# Exploring a nanobody interface with a four-helix bundle protein

The target is a four-helix bundle protein from Paracoccaceae: MLDLKSQLSQLKRPKLLVRAASLGQKDYRRKVHLNRVLGGNVPAKASAILIQLCDLENHQNSLRKTRDAAYSAARHVEILIALIAESQRFANHSG

The starting nanobody, numbered sequentially rather than by an antibody scheme: EVQLVESGGGLVQAGGSLRLSCVASGIILGDGLNAWYRQPPGNERDWVATIVRDRTFYADSVKGRFTVSRDNAKNTLYLQMNSLEPEDTATYYCWDLKNEIWGQGTLVTVSS

Backbone model:
Amino acid sequence: MLDLKSQLSQLKRPKLLVRAASLGQKDYRRKVHLNRVLGGNVPAKASAILIQLCDLENHQNSLRKTRDAAYSAARHVEILIALIAESQRFANHSG
Amino acid sequence: EVQLVESGGGLVQAGGSLRLSCVASGIILGDGLNAWYRQPPGNERDWVATIVRDRTFYADSVKGRFTVSRDNAKNTLYLQMNSLEPEDTATYYCWDLKNEIWGQGTLVTVSS
Repeated sequence: MLDLKSQLSQLKRPKLLVRAASLGQKDYRRKVHLNRVLGGNVPAKASAILIQLCDLENHQNSLRKTRDAAYSAARHVEILIALIAESQRFANHSG
Repeated sequence: EVQLVESGGGLVQAGGSLRLSCVASGIILGDGLNAWYRQPPGNERDWVATIVRDRTFYADSVKGRFTVSRDNAKNTLYLQMNSLEPEDTATYYCWDLKNEIWGQGTLVTVSS
């Protein structure tokens, strides 16, 4: 049985990445998490945050699909945690 | 010209199923971020589901019951809703991140 780290790096198991991100929701601390993921330049507008998270996710997903040595499953999960949390926050703050 | 139009809402008994459609005009959904949100009567809008590229995400309240999908040939986003509960009663909106547009909504009423 593949361990979690191996499964996350296999690139054929996106369901596992999503499950890990869902489990991480309860530890989400917005300011700290967004600063870490977005590099300290957190936009004020909610849609801009989502656009940046989507771009970061796309980059990690491309590294995953090509089996690039730069791929980080941990970073990919952190981006997905933020994406899920900000999607829920967006419902109440955009409109 | 540019719009998202939801359809497929209606009255259904608890335990039933509905499939919502969201047809995009004037924009291409592609593999971007699209989402379903819902607003229960008298309540705030809640996130339901998101699709981006090959990944889908669901609110805890709908996991295992709802499935979001996208058909790029038809430029249409779907929400398959199974095992509906009265708490799922809401107006459902589709949303496109890239263009920052919402649909007008489709009402789903789940009777007990």

All structures and outcomes here are computed predictions, judged at the binding interface, and none has been measured.

## Round 1: T56V

Problem: Thr56, in the binder's CDR2 loop, only grazes the target's Val18. What does T56V do?

Solution: The mutation is predicted to be neutral, so the starting design remains the template. Val56 makes no lasting target contact, which suggests little depends on threonine's hydroxyl. Nearby, the binder's Val52 gains packing on target Cys54, while its Arg55 loses contacts with target Pro14 and Asn61.

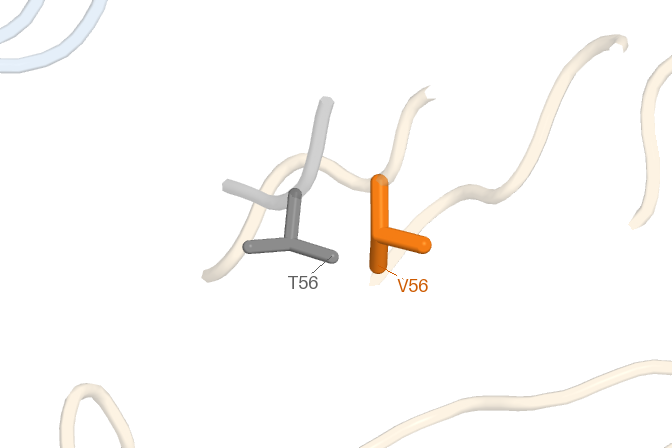
T56V, with the old side chain gray and the new one orange; target residues, blue in these close-ups, are too distant to appear. Here and below, any dashes link polar atoms that lie close in one sampled model; the text goes by what most predictions agree on, which may be fewer bonds.

## Round 2: L33E

Problem: The binder's Leu33, in CDR1, lightly brushes target Cys54 and Leu83. How does L33E fare?

Solution: It is predicted to be strongly deleterious and is discarded. No reliable pose emerges. A charge beside these nonpolar residues may be costly to bury.

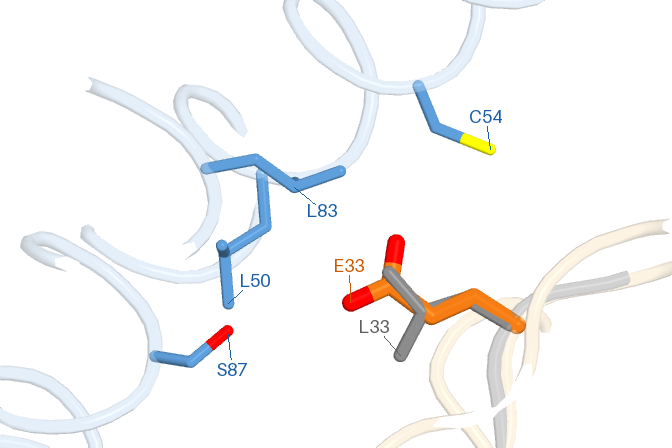
L33E laid onto the template's pose, with target Leu50, Cys54, Leu83 and Ser87.

## Round 3: L97V

Problem: Leu97, in the binder's CDR3, rests against Ser47, Leu50 and Ile51 on a target helix. What follows from shortening it with L97V?

Solution: The variant is inferior by the score, and leucine stays. Val97 keeps Ser47 and Leu50 but misses Ile51, probably for lack of reach. The binder's Arg55 also loses its hydrogen bond to target Asn61.

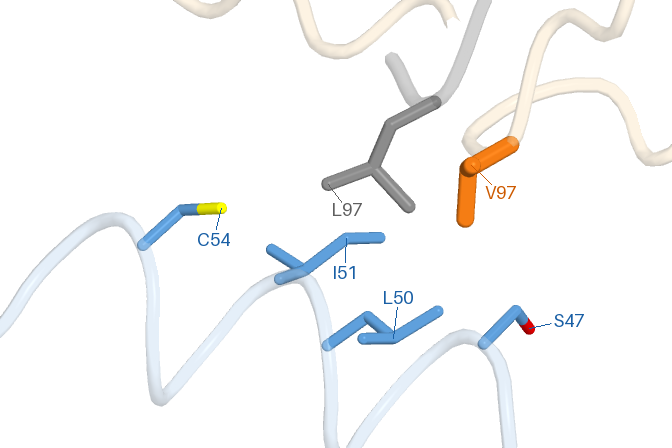
L97V with target Ser47, Leu50, Ile51 and Cys54.

## Round 4: E100Y

Problem: The binder's Glu100, in CDR3, forms a salt bridge with target Lys45 and both packs against and hydrogen-bonds to Ser47. What is the effect of E100Y?

Solution: The prediction is that it is very harmful, so the template stands. The complex has no dependable pose. Tyrosine cannot supply the charge that pairs with Lys45, and its ring may be too bulky here.

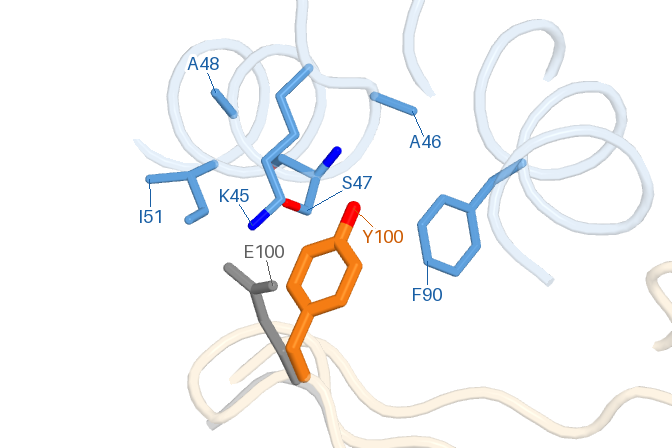
E100Y laid onto the template's pose, with target Lys45, Ala46, Ser47, Ile51 and Phe90.

## Round 5: L33Q

Problem: L33Q puts an uncharged amide in place of the binder's Leu33, which skims target Cys54 and Leu83. Does that matter?

Solution: This variant is far inferior by the score and is dropped. Again the pose is uncertain. Since glutamine and glutamate both fare badly, charge alone is an unlikely explanation. The site probably needs a nonpolar side chain, perhaps partly to support the binder's own structure.

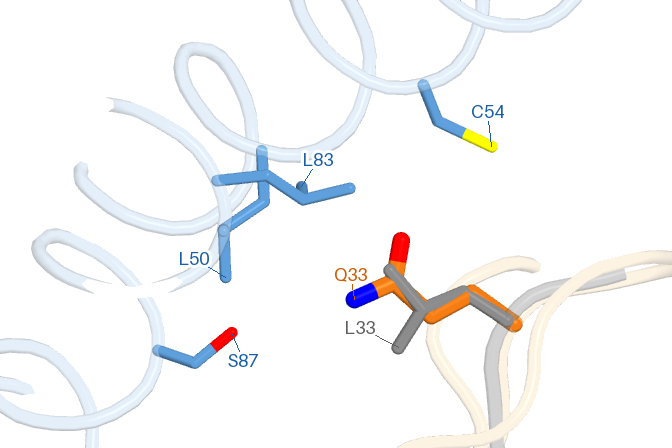
L33Q laid onto the template's pose, with target Leu50, Cys54, Leu83 and Ser87.

## Round 6: F57L

Problem: Phe57, in the binder's CDR2, lies on a hydrophobic patch of target Val18, Leu80, Leu83 and Ile84. What happens with F57L?

Solution: The mutation is predicted to be beneficial, and this variant becomes the template. Leu57 keeps Val18, Leu83 and Ile84 but gives up Leu80, and the binder's Arg55 loses its packing on target Pro14. Lost contacts do not explain a gain, but leucine may settle between the helices more easily than a rigid ring.

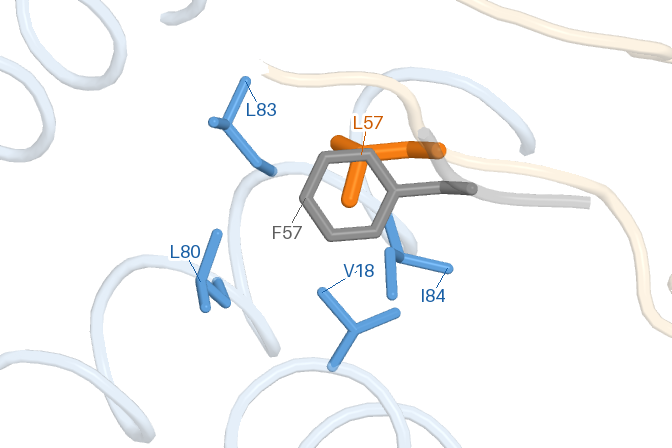
F57L with target Val18, Leu80, Leu83 and Ile84.

## Round 7: R55Y

Problem: The binder's Arg55, in CDR2, makes a salt bridge with target Glu57 and a hydrogen bond to Asn61, while sitting near the like-charged Arg64. How does R55Y compare?

Solution: Tyrosine is superior by the score and joins the template. It packs against target Pro14, Val18, Glu57, Asn61 and His76 and hydrogen-bonds to Asn61 and Arg64. The binder's Asp54 also gains a salt bridge to Arg64, though its Leu33, Leu57 and Leu97 shed some packing. The ring probably fills this partly polar site better while removing the repulsion from Arg64.

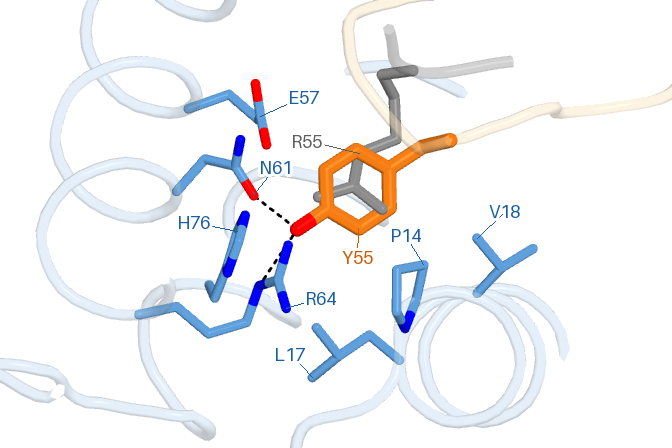
R55Y with target Pro14, Leu17, Val18, Glu57, Asn61, Arg64 and His76.

## Round 8: V52H

Problem: Val52, in the binder's CDR2, makes only glancing contact with target Cys54 and Glu57. What does the larger side chain of V52H do?

Solution: It is predicted to be highly deleterious and is not kept. His52 packs on Cys54, but the pose shifts. The binder's Arg53 loses its hydrogen bond to the target's Cys54 backbone and its packing on Asn58, and binder Asp54 parts from target Arg64. The ring seems to displace its neighbors.

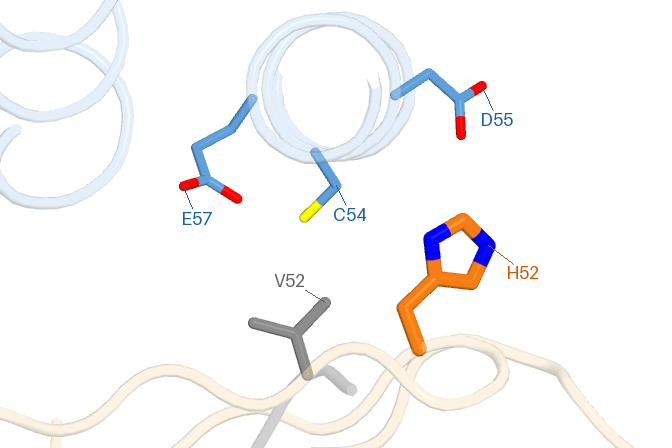
V52H with target Cys54, Asp55 and Glu57.

## Round 9: R53E

Problem: The binder's Arg53, in CDR2, pairs with target Glu57, hydrogen-bonds to the Cys54 backbone and packs on Asn58. What comes of reversing its charge with R53E?

Solution: The reversal is predicted to be harmful, so arginine stays. Glu53 finds a salt bridge with target Arg13 and a hydrogen bond to Asn58, but sits near the negative Glu57. The binder's Asp54 and Tyr55 lose contacts too. Repulsion and the lost bonds likely outweigh the new partners.

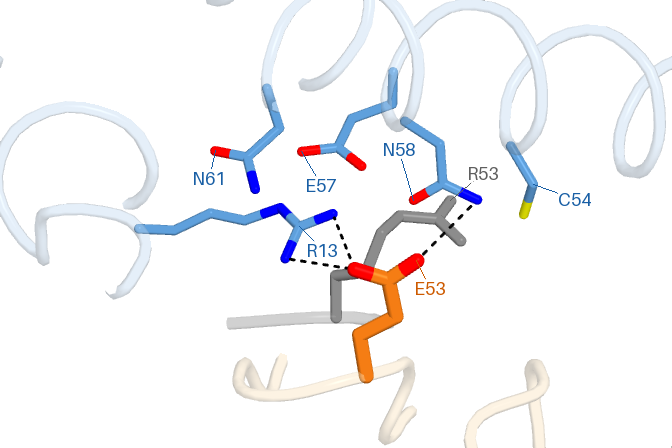
R53E with target Arg13, Cys54, Glu57, Asn58 and Asn61.

## Round 10: L57R

Problem: The binder's Leu57 now packs against target Val18 and Ile84. How does L57R turn out?

Solution: By the score it is far inferior, and the template is unchanged. No trustworthy pose is found. This hydrophobic patch probably offers little to compensate for stripping water from a charged group.

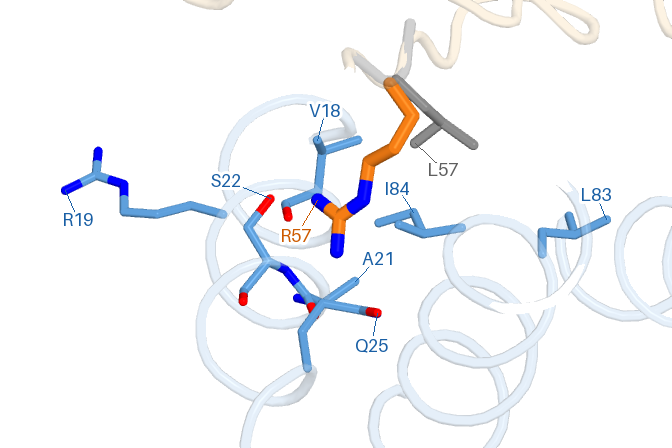
L57R laid onto the template's pose, with target Val18, Ser22, Gln25, Leu83 and Ile84.

## Round 11: L97M

Problem: In this template, the binder's Leu97 touches target Leu50, Ile51 and Cys54. What does the unbranched side chain of L97M bring?

Solution: A strongly deleterious effect is predicted, and leucine is retained. Met97 touches the same residues, so the contacts do not explain the drop. Together with the valine result, it hints that leucine's particular shape matters.

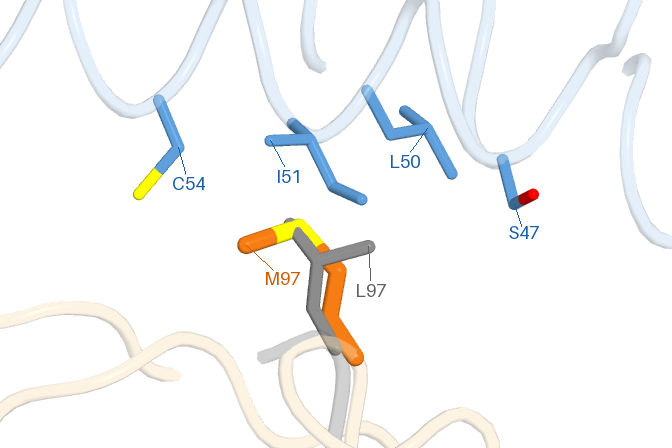
L97M with target Ser47, Leu50, Ile51 and Cys54.

## Round 12: T56W

Problem: The binder's Thr56 still sits at the fringe of target Val18. Does a large ring, through T56W, change anything?

Solution: The mutation is predicted to be harmless but no improvement, so threonine stays. Trp56 also just grazes Val18, while the binder's Asp54 gains a hydrogen bond to target Asn61. The ring probably points away from the interface.

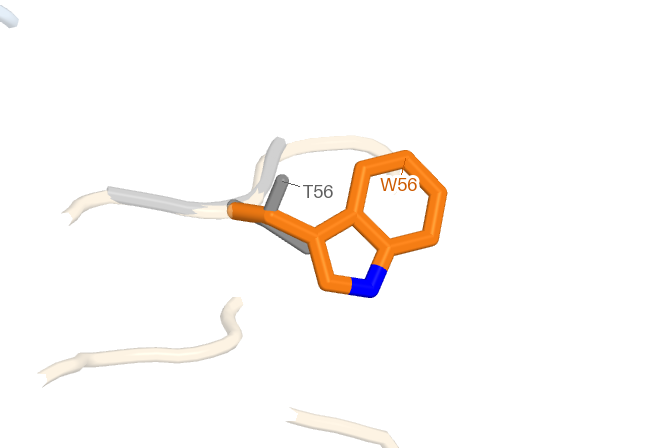
T56W, with no target residue near enough to be drawn.

## Round 13: L57Y

Problem: L57Y places a hydroxyl-bearing ring where the binder's Leu57 meets target Val18 and Ile84. What is the result?

Solution: It is predicted to be very harmful and is set aside. Tyr57 packs on Leu83 and Ile84 but loses Val18. The binder's Arg53 loses contacts with target Cys54 and Asn58, and its Asp54 loses the bridge to Arg64. With phenylalanine also trailing leucine, a ring appears to fit this patch less well.

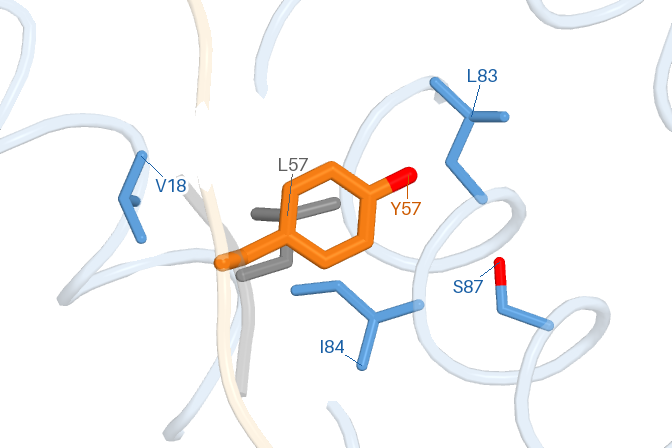
L57Y with target Val18, Leu83, Ile84 and Ser87.

## Round 14: Y55V

Problem: The binder's Tyr55 packs on target Pro14, Val18, Glu57, Asn61 and His76 and hydrogen-bonds to Asn61 and Arg64. How does Y55V perform?

Solution: Valine is inferior by the score, so tyrosine remains. Val55 merely brushes target Val18, Glu57 and Leu80, and the bridge from binder Asp54 to Arg64 disappears. Valine is likely too short to fill the site, and it has no hydroxyl for hydrogen bonding.

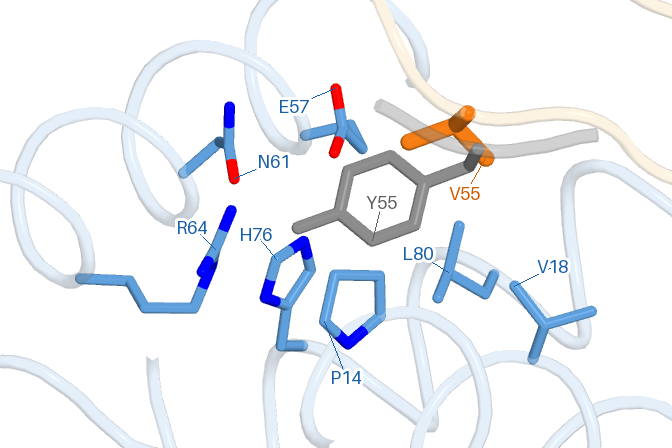
Y55V with target Pro14, Val18, Glu57, Asn61, Arg64, His76 and Leu80.

## Round 15: D54A

Problem: Asp54, in the binder's CDR2, packs on target Pro14 and forms salt bridges with Arg64 and Lys65. What happens when D54A trims it to a methyl group?

Solution: The change is predicted to be helpful and is carried into the template. Ala54 keeps only the packing on Pro14, so the contacts offer no clear reason for the gain. The salt bridges may have been worth little, as is common when charged groups have to give up water to pair.

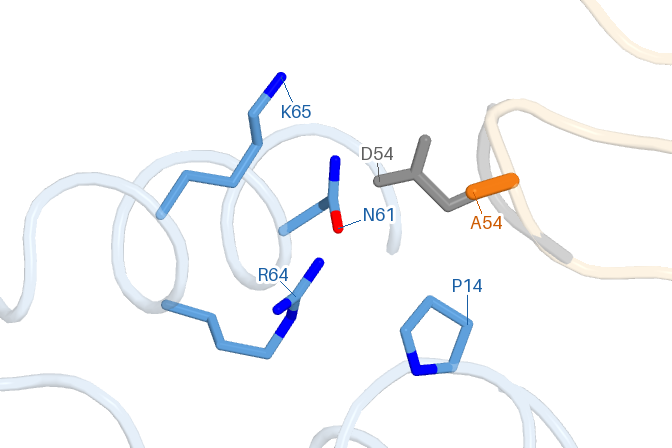
D54A with target Pro14, Asn61, Arg64 and Lys65.

## Round 16: V52H

Problem: With Ala54 in the binder, its Val52 lightly touches target Cys54, Glu57 and Leu83. How does V52H fare in this setting?

Solution: It is again far inferior by the score, and valine stays. His52 packs on target Cys54 and Glu57 and hydrogen-bonds to Glu57 and Asn58. Yet the binder's Arg53, despite new contacts, again loses its bond to the Cys54 backbone, while Ala54 and Tyr55 lose packing on target Pro14 and Leu17, respectively. Crowding within the loop is a plausible cause.

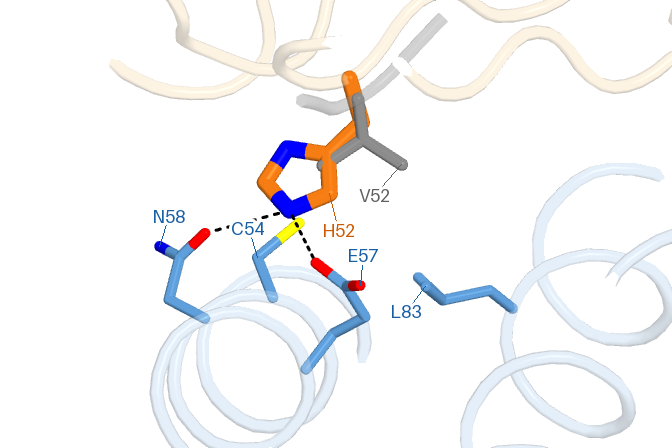
V52H with target Cys54, Glu57, Asn58 and Leu83.

## Round 17: A54E

Problem: The binder's Ala54 rests on target Pro14. What does A54E do by putting a negative charge on a longer side chain?

Solution: The predicted effect is neutral, and the template keeps alanine. Glu54 packs on Pro14, hydrogen-bonds to target Asn61 and forms salt bridges with Arg64 and Lys65. Charge is thus tolerated without any clear payoff, and glutamate's reach may suit the site better than aspartate's.

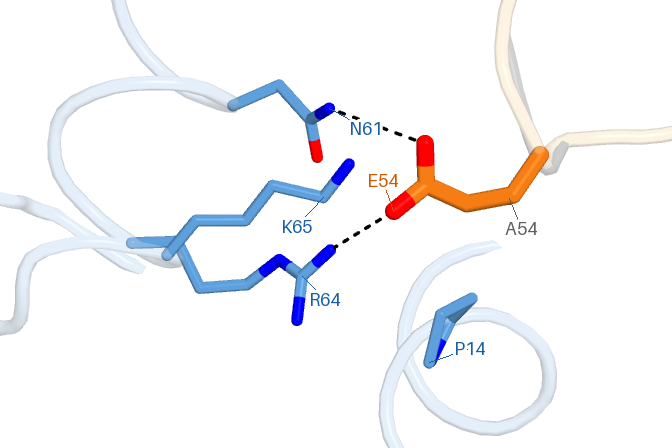
A54E with target Pro14, Asn61, Arg64 and Lys65.

## Round 18: T56L

Problem: The binder's Thr56 continues to skim target Val18. What is the effect of T56L?

Solution: It is predicted to be strongly deleterious and is not adopted. Leu56 has no lasting target contact. Its neighbor Tyr55 gains a hydrogen bond to target Glu57 but loses those to Asn61 and Arg64, along with packing on Asn61. The harm is probably indirect, and size alone cannot explain it, since tryptophan was tolerated in an earlier template.

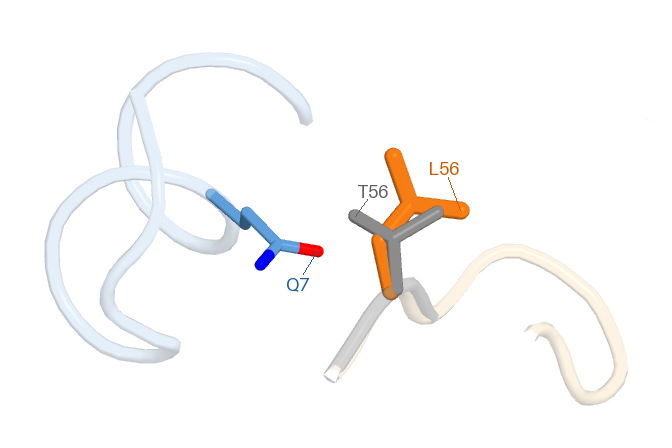
T56L with the old binder laid onto the new pose, showing target Gln7.

## What this target wants from a binder

The best design carries D54A/R55Y/F57L, all in CDR2. It is far superior to the start by the score, and its interface is predicted with confidence.

Its sequence: EVQLVESGGGLVQAGGSLRLSCVASGIILGDGLNAWYRQPPGNERDWVATIVRAYTLYADSVKGRFTVSRDNAKNTLYLQMNSLEPEDTATYYCWDLKNEIWGQGTLVTVSS

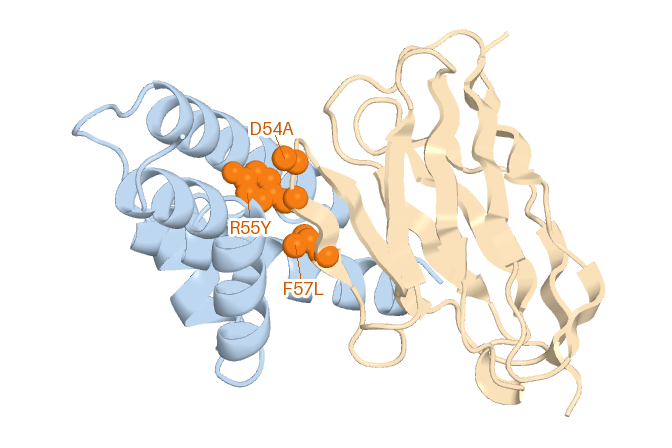
The whole final complex, with the target pale blue, the binder pale orange and the side chains that differ from the start as orange spheres.

The predictions favor a closely fitted CDR2. Tyrosine at binder position 55 combines broad packing, from target Pro14, Leu17 and Val18 to His76 and Leu80, with hydrogen bonds to Asn61 and Arg64. Position 57 prefers leucine against target Val18 and Ile84, ahead of rings or arginine. Position 53 favors arginine facing target Glu57 and the Cys54 backbone, while alanine suffices at binder position 54.

In CDR3, the predictions favor Leu97 against target Leu50 and Ile51, and Glu100 beside target Lys45 and Ser47. The binder's Tyr37, Trp47, Trp95 and Trp102 together cover the target helix from Ile84 to Ala91, and its Lys63 hydrogen-bonds to target Ser22, though none of these was varied.

The changes to avoid in the binder, by these predictions, are polar residues at 33, histidine at 52, a reversed charge at 53, valine at 55, leucine at 56, valine or methionine at 97 and tyrosine at 100. Even positions with little target contact can be sensitive, and extra salt bridges or hydrogen bonds do not by themselves improve the predicted interface.